# Mutating a minibinder against a bacterial PIN family toxin

The target was a bacterial toxin-antitoxin system toxin component of the PIN family.

Target sequence: MKIVIDTNIWISYLLGSLLQDIDKKLILKEIKVVVSDEMLKELSEVSGRPKFKNIFTAKRIKELFSLLDSYAIVVLPSEKVDVCRDKKDNFLLEVALEGEADYLITGDEDILVLGSFHNTKIIRPKDFEAMLK

Starting minibinder: DENLKLFMPGEKFKHKGKQVFQYYISPEEKDGKRFIEVGFRGSKGLVYLDYDLETKELTVSENTTSKDPELIDKVLEEVKKKLNQ

Predicted starting complex, target first:
């Protein structure tokens, strides 16, 4: 099973509120996460914002990037997507398309309204988390 | 604090056409030595540097997972330029 995880969902993971077993699933190779360099750079920028200064430990951030470096599939999107108003939302779909993801995990209503995109199902984090339990 | 300005998140450069960026910074202490650990992501593997707060030496951390010596050297070179070393 290959998935794309929205940056905001990774932030929720760092907060301890979502997907707390994802690390085990990745290590055991039960799930494959698809990312791009642009997504990882965005994650580093967002996780480094001042509002998170006393919330995220440096250890948590280091562990997440080590996990993704070891187990994530890195893709470079080759096909342009223009189905959402927001360029960032279209980029997530481009990554999912390039990686042939089975699921795109997001809380973004503009993406969720699509239901699916090619062979990728678009689902909420809580619904995905229930699938893993 | 003045040393933290030298290691701001989002610092980036290119190596072999791929983006390399800083994603991690942490003040650390080990065996009585105080240093700043700085982490960079390249095309594959992670490069960690240790900046000794007393001696001002910059070294490649044993936590480095990259097996690309050219990337490691490039990261070290770019950071040394920022430190005027």
């Amino acid at each position: 099973m290959k998935i794309v995880i929205d940056t905001n969902i990774w932030i929720s993971y760092l907060l301890g509120s979502l997907l707390q077993d994802i690390d085990k699933k990745l290590i055991l190779k039960e799930i494959k996460v698809v990312v791009s360099d642009e997504m990882l750079k965005e994650l580093s920028e967002v996780s480094g914002r001042p509002k998170f200064k006393n919330i995220f430990t440096a250890k948590r951030i280091k562990e997440l990037f080590s996990l993704l470096d070891s187990y994530a599939i890195v893709v470079l999107p080759s096909e342009k997507v223009d189905v959402c108003r927001d360029k960032k939302d279209n980029f997530l779909l481009e990554v999912a398309l390039e990686g042939e993801a089975d699921y795109l995990i997001t809380g973004d209503e503009d993406i969720l309204v699509l239901g699916s995109f090619h062979n990728t199902k678009i689902i909420r984090p809580k619904d995905f988390e229930a699938m893993l339990k | 604090d003045e040393n933290l300005k030298l290691f701001m998140p989002g610092e980036k450069f290119k190596h072999k056409g791929k983006q390399v960026f800083q994603y991690y910074i942490s003040p650390e202490e080990k065996d009585g030595k105080r240093f700043i650990e700085v982490g960079f992501r390249g095309s594959k593997g992670l490069v960690y540097l240790d900046y000794d707060l007393e001696t001002k030496e910059l070294t490649v951390s044993e936590n480095t997972t990259s097996k690309d010596p050219e990337l490691i050297d490039k990261v070290l070179e770019e950071v040394k330029k920022k430190l005027n070393q």

None of these binders was made or assayed; every structure and outcome was a prediction.

## Q19R

The predicted consequence of Q19R for complex formation was a loss. Q19, on the binder's second strand, had rested against target K41, and with arginine there the complex could not be placed reliably. In this pose, a positive charge beside that lysine may have been unwelcome. The starting design remained the running best.

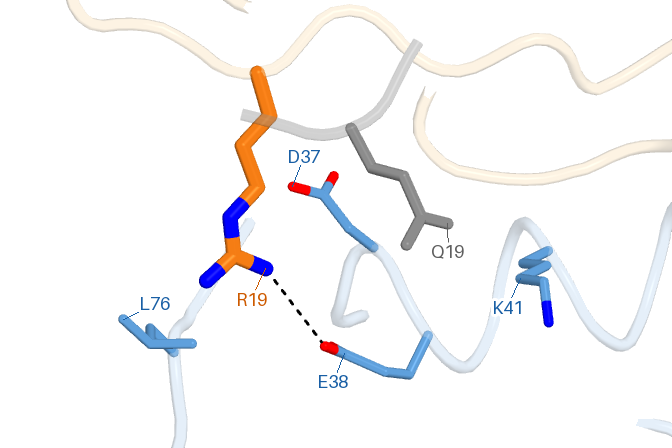
Q19R, with the old side chain in gray, the new one in orange, and target D37, E38, K41 and L76 in blue. In every panel, a dashed line is a polar contact in that particular model; the text goes by what most predictions agree on, which may be fewer bonds.

## Y24W

The modelled effect of Y24W on binding was detrimental. This second-strand tyrosine had lain against target A58 and K62, whereas the tryptophan candidate found no dependable pose. Perhaps the larger ring fitted poorly against that helix.

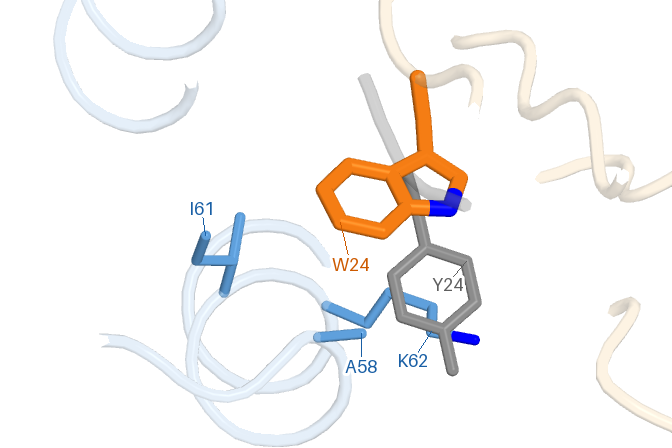
Y24W beside target A58, I61 and K62.

## S26D + E37R + R41H

For S26D + E37R + R41H, the predicted binding outlook was negative. On the binder's third strand, E37 had formed a salt bridge with target K62, while R41 had paired with target D37 and touched target L40. Binder S26 had only grazed target A58.

No clear docking emerged. Reversing one charge and largely removing another plausibly undid those pairings, though the mutations could not be judged separately.

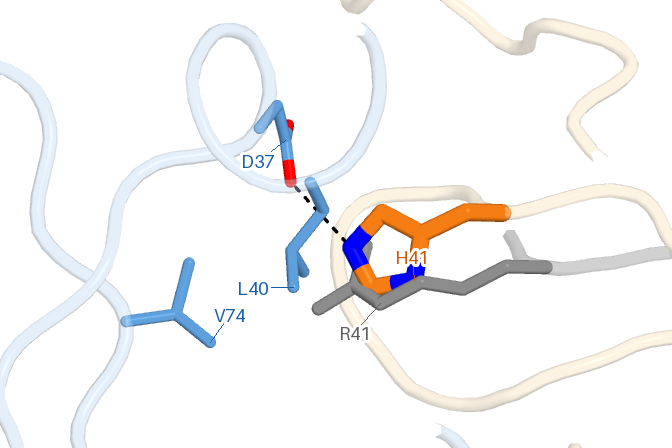
R41H with target D37, L40 and V74.

## F21E

F21E brought a predicted loss in complex formation. From the second strand, F21 had nestled among target L40, K41, S44 and F65; with glutamate, the binder's placement became uncertain. A carboxylate is costly to shield from water and was probably a poor substitute for the ring on this partly nonpolar patch.

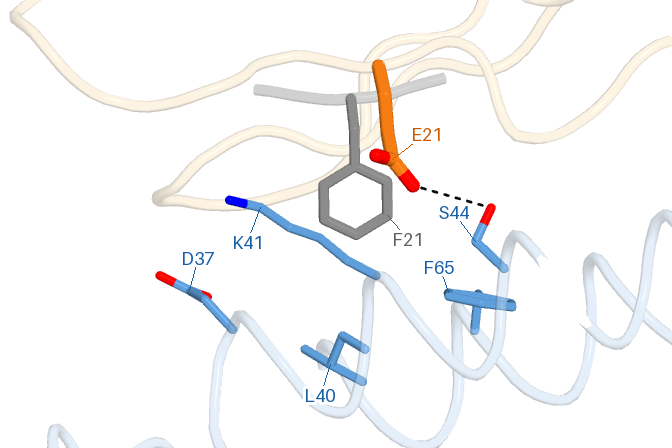
F21E among target D37, L40, K41, S44 and F65.

## E37D + R41K + Y48P

The computed effect of E37D + R41K + Y48P on binding was unfavorable. Binder E37 and Y48 had both met target K62, and binder R41 had paired with target D37. The charges were preserved, yet no convincing complex formed. The shorter side chains may have lacked reach, or proline, with no backbone NH to donate, may have disrupted the fourth strand.

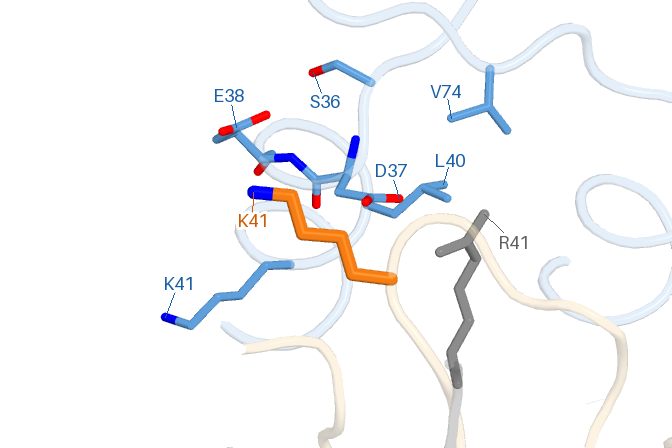
R41K laid onto the earlier pose, near target D37, E38, L40 and V74.

## S26E + K44W + L46E

The binding outlook computed for S26E + K44W + L46E was negative. Binder S26 and K44 had merely brushed target A58 and D69, respectively, while L46, on the fourth strand, had leaned on target S66 and D69. The candidate had no settled pose. Repulsion between binder E46 and target D69 was one possible cause, but nothing isolated it.

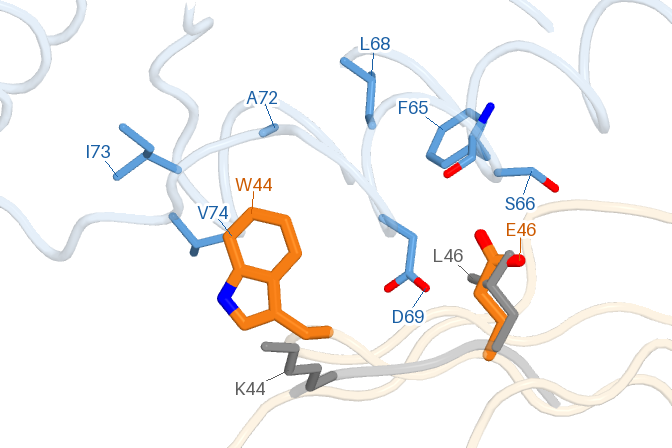
L46E and K44W laid onto the earlier pose, near target F65, S66, D69 and V74.

## P9F + E37S + N63D

For complex formation, P9F + E37S + N63D meant a large predicted gain. The binder's loop residue N63 had hardly reached target K62; as aspartate, it lay against that lysine and formed a salt bridge. Binder S37 offered the same lysine a hydrogen bond in place of the old salt bridge. Position 9, in another binder loop, made no steady contact before or after.

The pose also shifted. Binder E28 now paired with target K62, and binder R41 with target D69. Binder F21 moved from target L40 and S44 toward target D37, and binder K12 left the like charge of target K41. Surrounding target K62 with complementary groups may have helped, but the credit belonged to the set. This candidate became the running best.

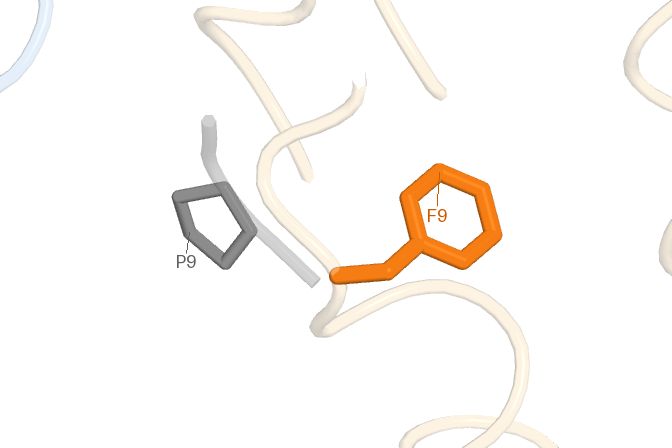
P9F, with the old binder laid onto the new pose and no target residue close enough to draw.

## Y24L + S37E

The predicted effect of Y24L + S37E on binding was strongly detrimental. Binder L24 still touched target K62 and added target A58, and binder E37 recovered its salt bridge with that lysine. But the pose moved: binder E28 and R41 lost their pairings with target K62 and D69, respectively, and binder K12 again approached target K41. Regaining one salt bridge apparently could not pay for the rearrangement, which either mutation might have caused.

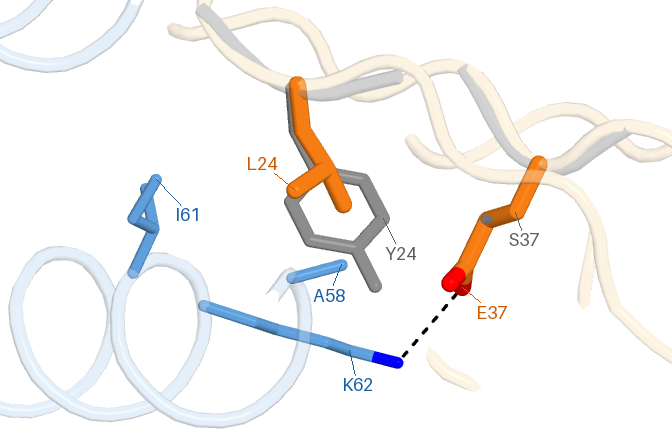
Y24L and S37E near target A58, I61 and K62, with the old binder laid onto the new pose.

## S37R + L46Y + D63S

With S37R + L46Y + D63S, the modelled binding outlook was very poor. Binder S37 and D63 had held target K62, and binder L46 had lain against target F65 and D69. No trustworthy pose remained. Removing an acid and adding arginine probably made the lysine's surroundings less hospitable, and the bulkier tyrosine may have contributed.

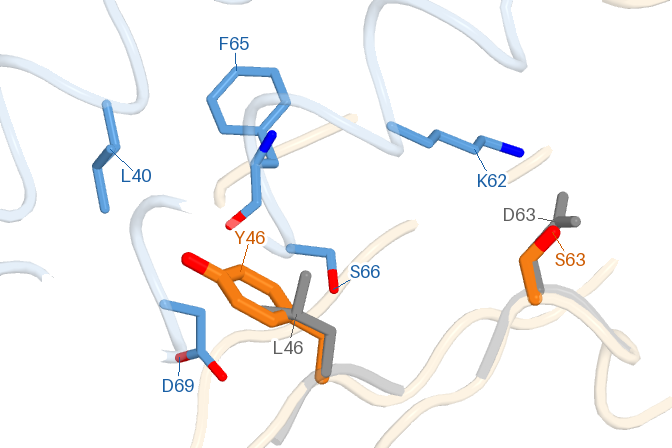
L46Y and D63S laid onto the earlier pose, with target K62, F65, S66 and D69.

## E28M + R41Q + G45V

The computed consequence of E28M + R41Q + G45V for complex formation was a large loss. Binder E28 had paired with target K62, binder R41 with target D37 and D69, and the backbone of binder G45 had hydrogen-bonded to target D69. The candidate could not be docked with confidence. Neutral side chains cannot make those salt bridges, and valine may have strained a loop shaped around glycine.

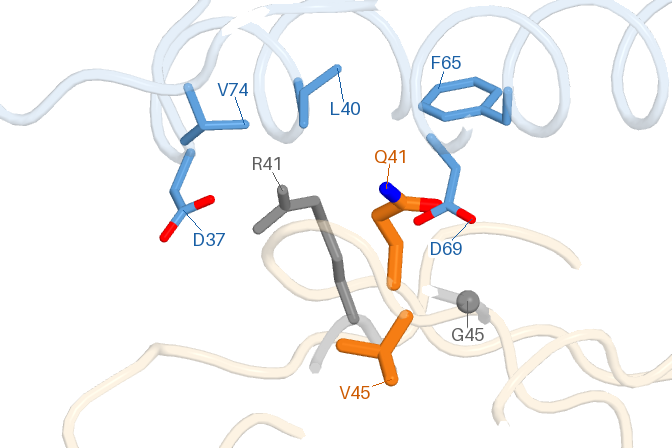
R41Q and G45V with target D37, L40, F65, D69 and V74.

## K12A

The expected effect of K12A on binding was about neutral. In the current pose, neither lysine nor alanine at this first-strand position kept in touch with the target. The mutation was not carried forward.

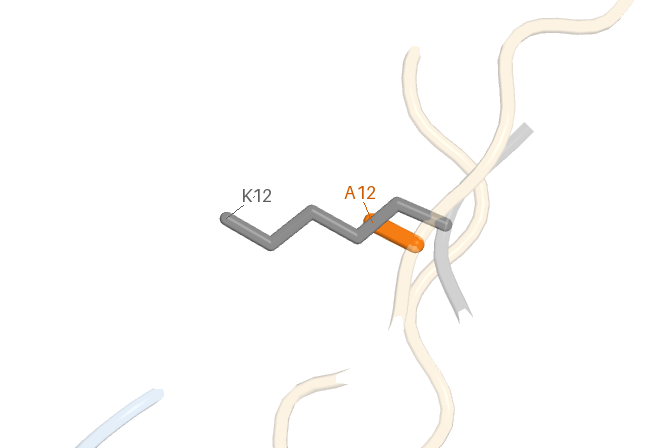
K12A, with no target residue near enough to show.

## E28Y

The predicted binding outlook for E28Y was negative. From the second strand, E28 had touched target A58 and formed a salt bridge with target K62, while tyrosine held on to neither. Because this mutation came alone, it gave more direct evidence that the acid was useful there.

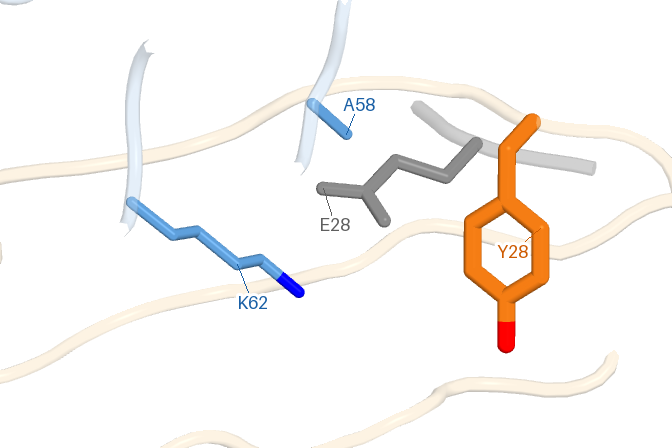
E28Y beside target A58 and K62.

## Q19R

On the current running best, Q19R produced a predicted gain in complex formation. Binder Q19 no longer had a steady partner, but arginine reached target D37 and E38 through salt bridges and lay against target L76. Binder Y23 also picked up contact with target L40.

Why had the same mutation hurt the starting design? There, the glutamine had sat against target K41; the shifted pose presumably gave arginine better access to the neighboring acids. This candidate became the running best.

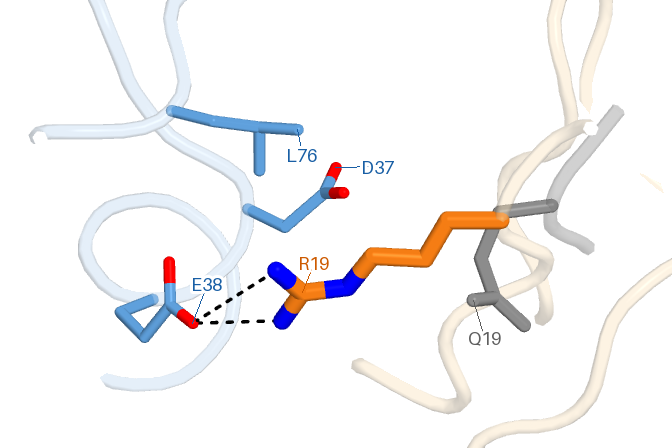
Q19R with target D37, E38 and L76.

## K14E

The modelled effect of K14E on binding was essentially neutral. The charge reversal fell on the binder's first strand, where neither side chain had a lasting target contact. The running best stayed as it was.

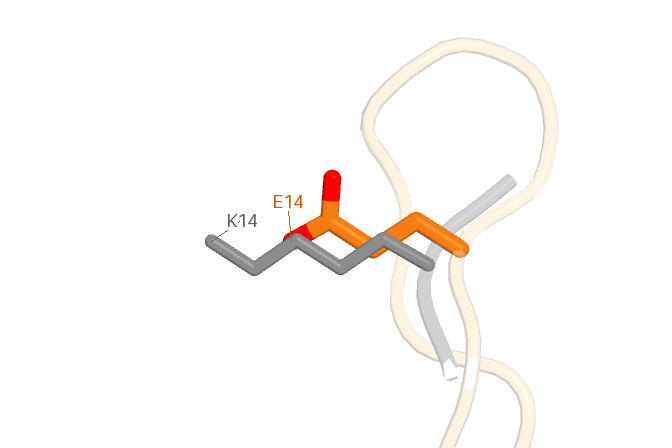
K14E, with no target residue within drawing distance.

## Y23F + Y24A + Y48V

For Y23F + Y24A + Y48V, the computed binding outlook was sharply negative. Binder Y23 had covered target L40, K41 and F65, with a backbone hydrogen bond to target S44. Binder Y24 had lain against target K62 and F65, and binder Y48 against target K62. No reliable pose survived. Losing the rings at 24 and 48 seemed the likelier cause, since aromatic faces can cradle a lysine's hydrocarbon stem, but neither loss was tested alone.

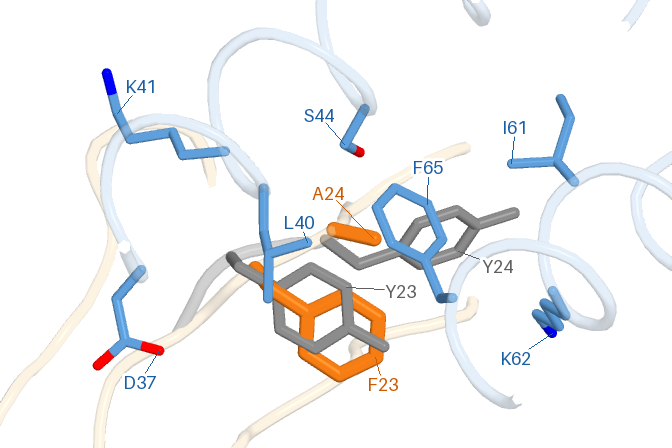
Y23F and Y24A laid onto the earlier pose, with target L40, K41, S44, K62 and F65.

## K14E + Y23F

The predicted consequence of K14E + Y23F for complex formation was a gain. Binder F23 stayed against target L40 and F65, giving up the contact with target K41 and the hydrogen bond to target S44. Binder E14 still had no steady partner.

Since K14E alone had made little difference, the comparison pointed to Y23F, at least alongside E14. A ring without a hydroxyl may have suited those nonpolar neighbors better. Both mutations entered the running best.

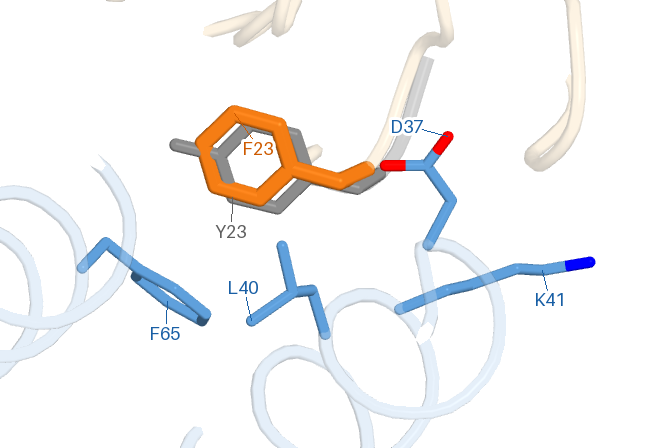
Y23F among target D37, L40, K41 and F65.

## D63E

The computed effect of D63E on binding was roughly neutral. Glutamate touched target K62 and formed a salt bridge with it, just as aspartate had, so the loop seemed to accommodate either length of acid. The running best kept D63.

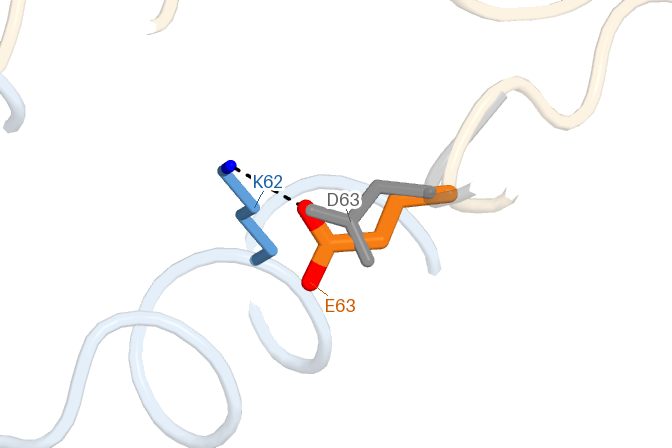
D63E beside target K62.

## K12A

This time, the predicted binding outlook for K12A was positive. Neither residue at binder position 12 had a steady target contact, and the only change elsewhere was that binder R19 lost its salt bridge with target E38. The contacts did not explain the improvement. The candidate became the running best.

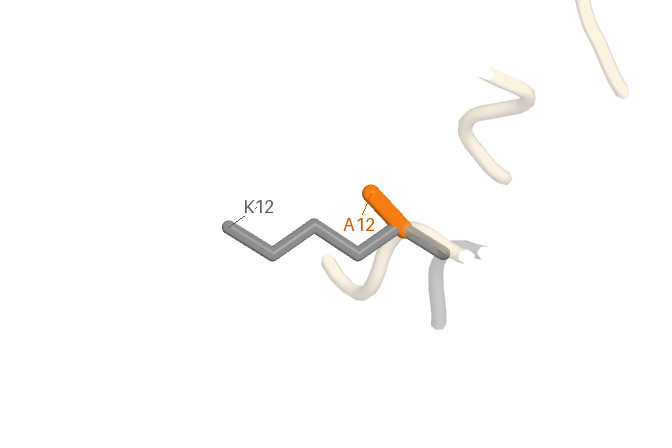
K12A, with no target residue close enough to appear.

## F9L + F21L

F9L + F21L led to a large predicted loss in complex formation. By now, binder F9 had settled against target K41, S44 and E45, whereas leucine only skimmed the lysine. Binder L21 kept the contacts of F21 with target D37 and K41. Elsewhere, binder R19 left target L76, and binder R41 regained a pairing with target D69 that had lapsed. The smaller side chains probably covered this helix less well, although their shares of the loss could not be separated. Neither was kept.

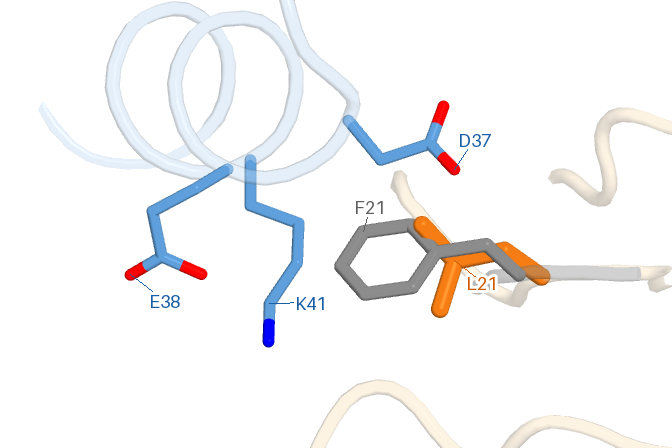
F21L with target D37, E38 and K41.

## P9F + K12A + K14E + Q19R + Y23F + E37S + N63D

The best design overall carried these mutations. It had a confidently modelled interface and was predicted to bind far better than the starting design.

Final sequence: DENLKLFMFGEAFEHKGKRVFQFYISPEEKDGKRFISVGFRGSKGLVYLDYDLETKELTVSEDTTSKDPELIDKVLEEVKKKLNQ

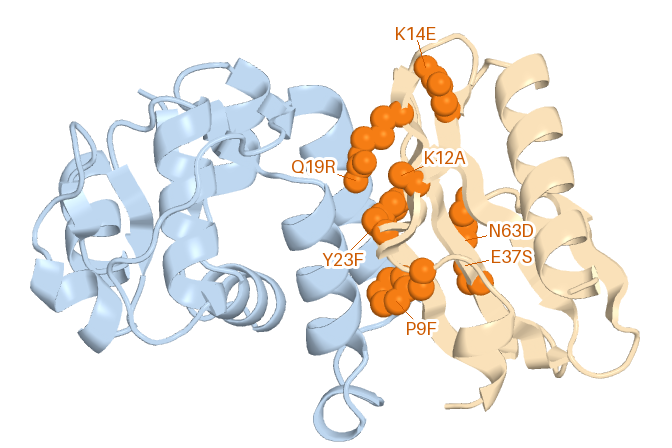
The whole final complex, with the target in pale blue, the binder in pale orange, and side chains that differ from the start as orange spheres.

So what did this target want? The predictions favored surrounding target K62 with acids at binder positions 28 and 63, a small hydrogen-bonding serine at 37, and tyrosines at 24 and 48. Either acid served at 63. Target D37 called for the opposite charge, supplied by binder R19 and R41, which also rested on target L76 and V74, respectively.

Along the target helices, the predictions favored phenylalanines: binder F9 against target K41, S44 and E45, binder F21 against target D37 and K41, and binder F23 against target L40 and F65. Binder G45 and L46 completed the interface at target D69.

They disfavored glutamate at binder position 21, tryptophan at 24 and tyrosine at 28. They also disfavored combinations that shrank the aromatic side chains, replaced binder R41, or put arginine at binder position 37, an acid at 46 or proline in a strand. Some preferences depended on the rest of the binder: arginine at 19 and alanine at 12 were favored only after other mutations were in place.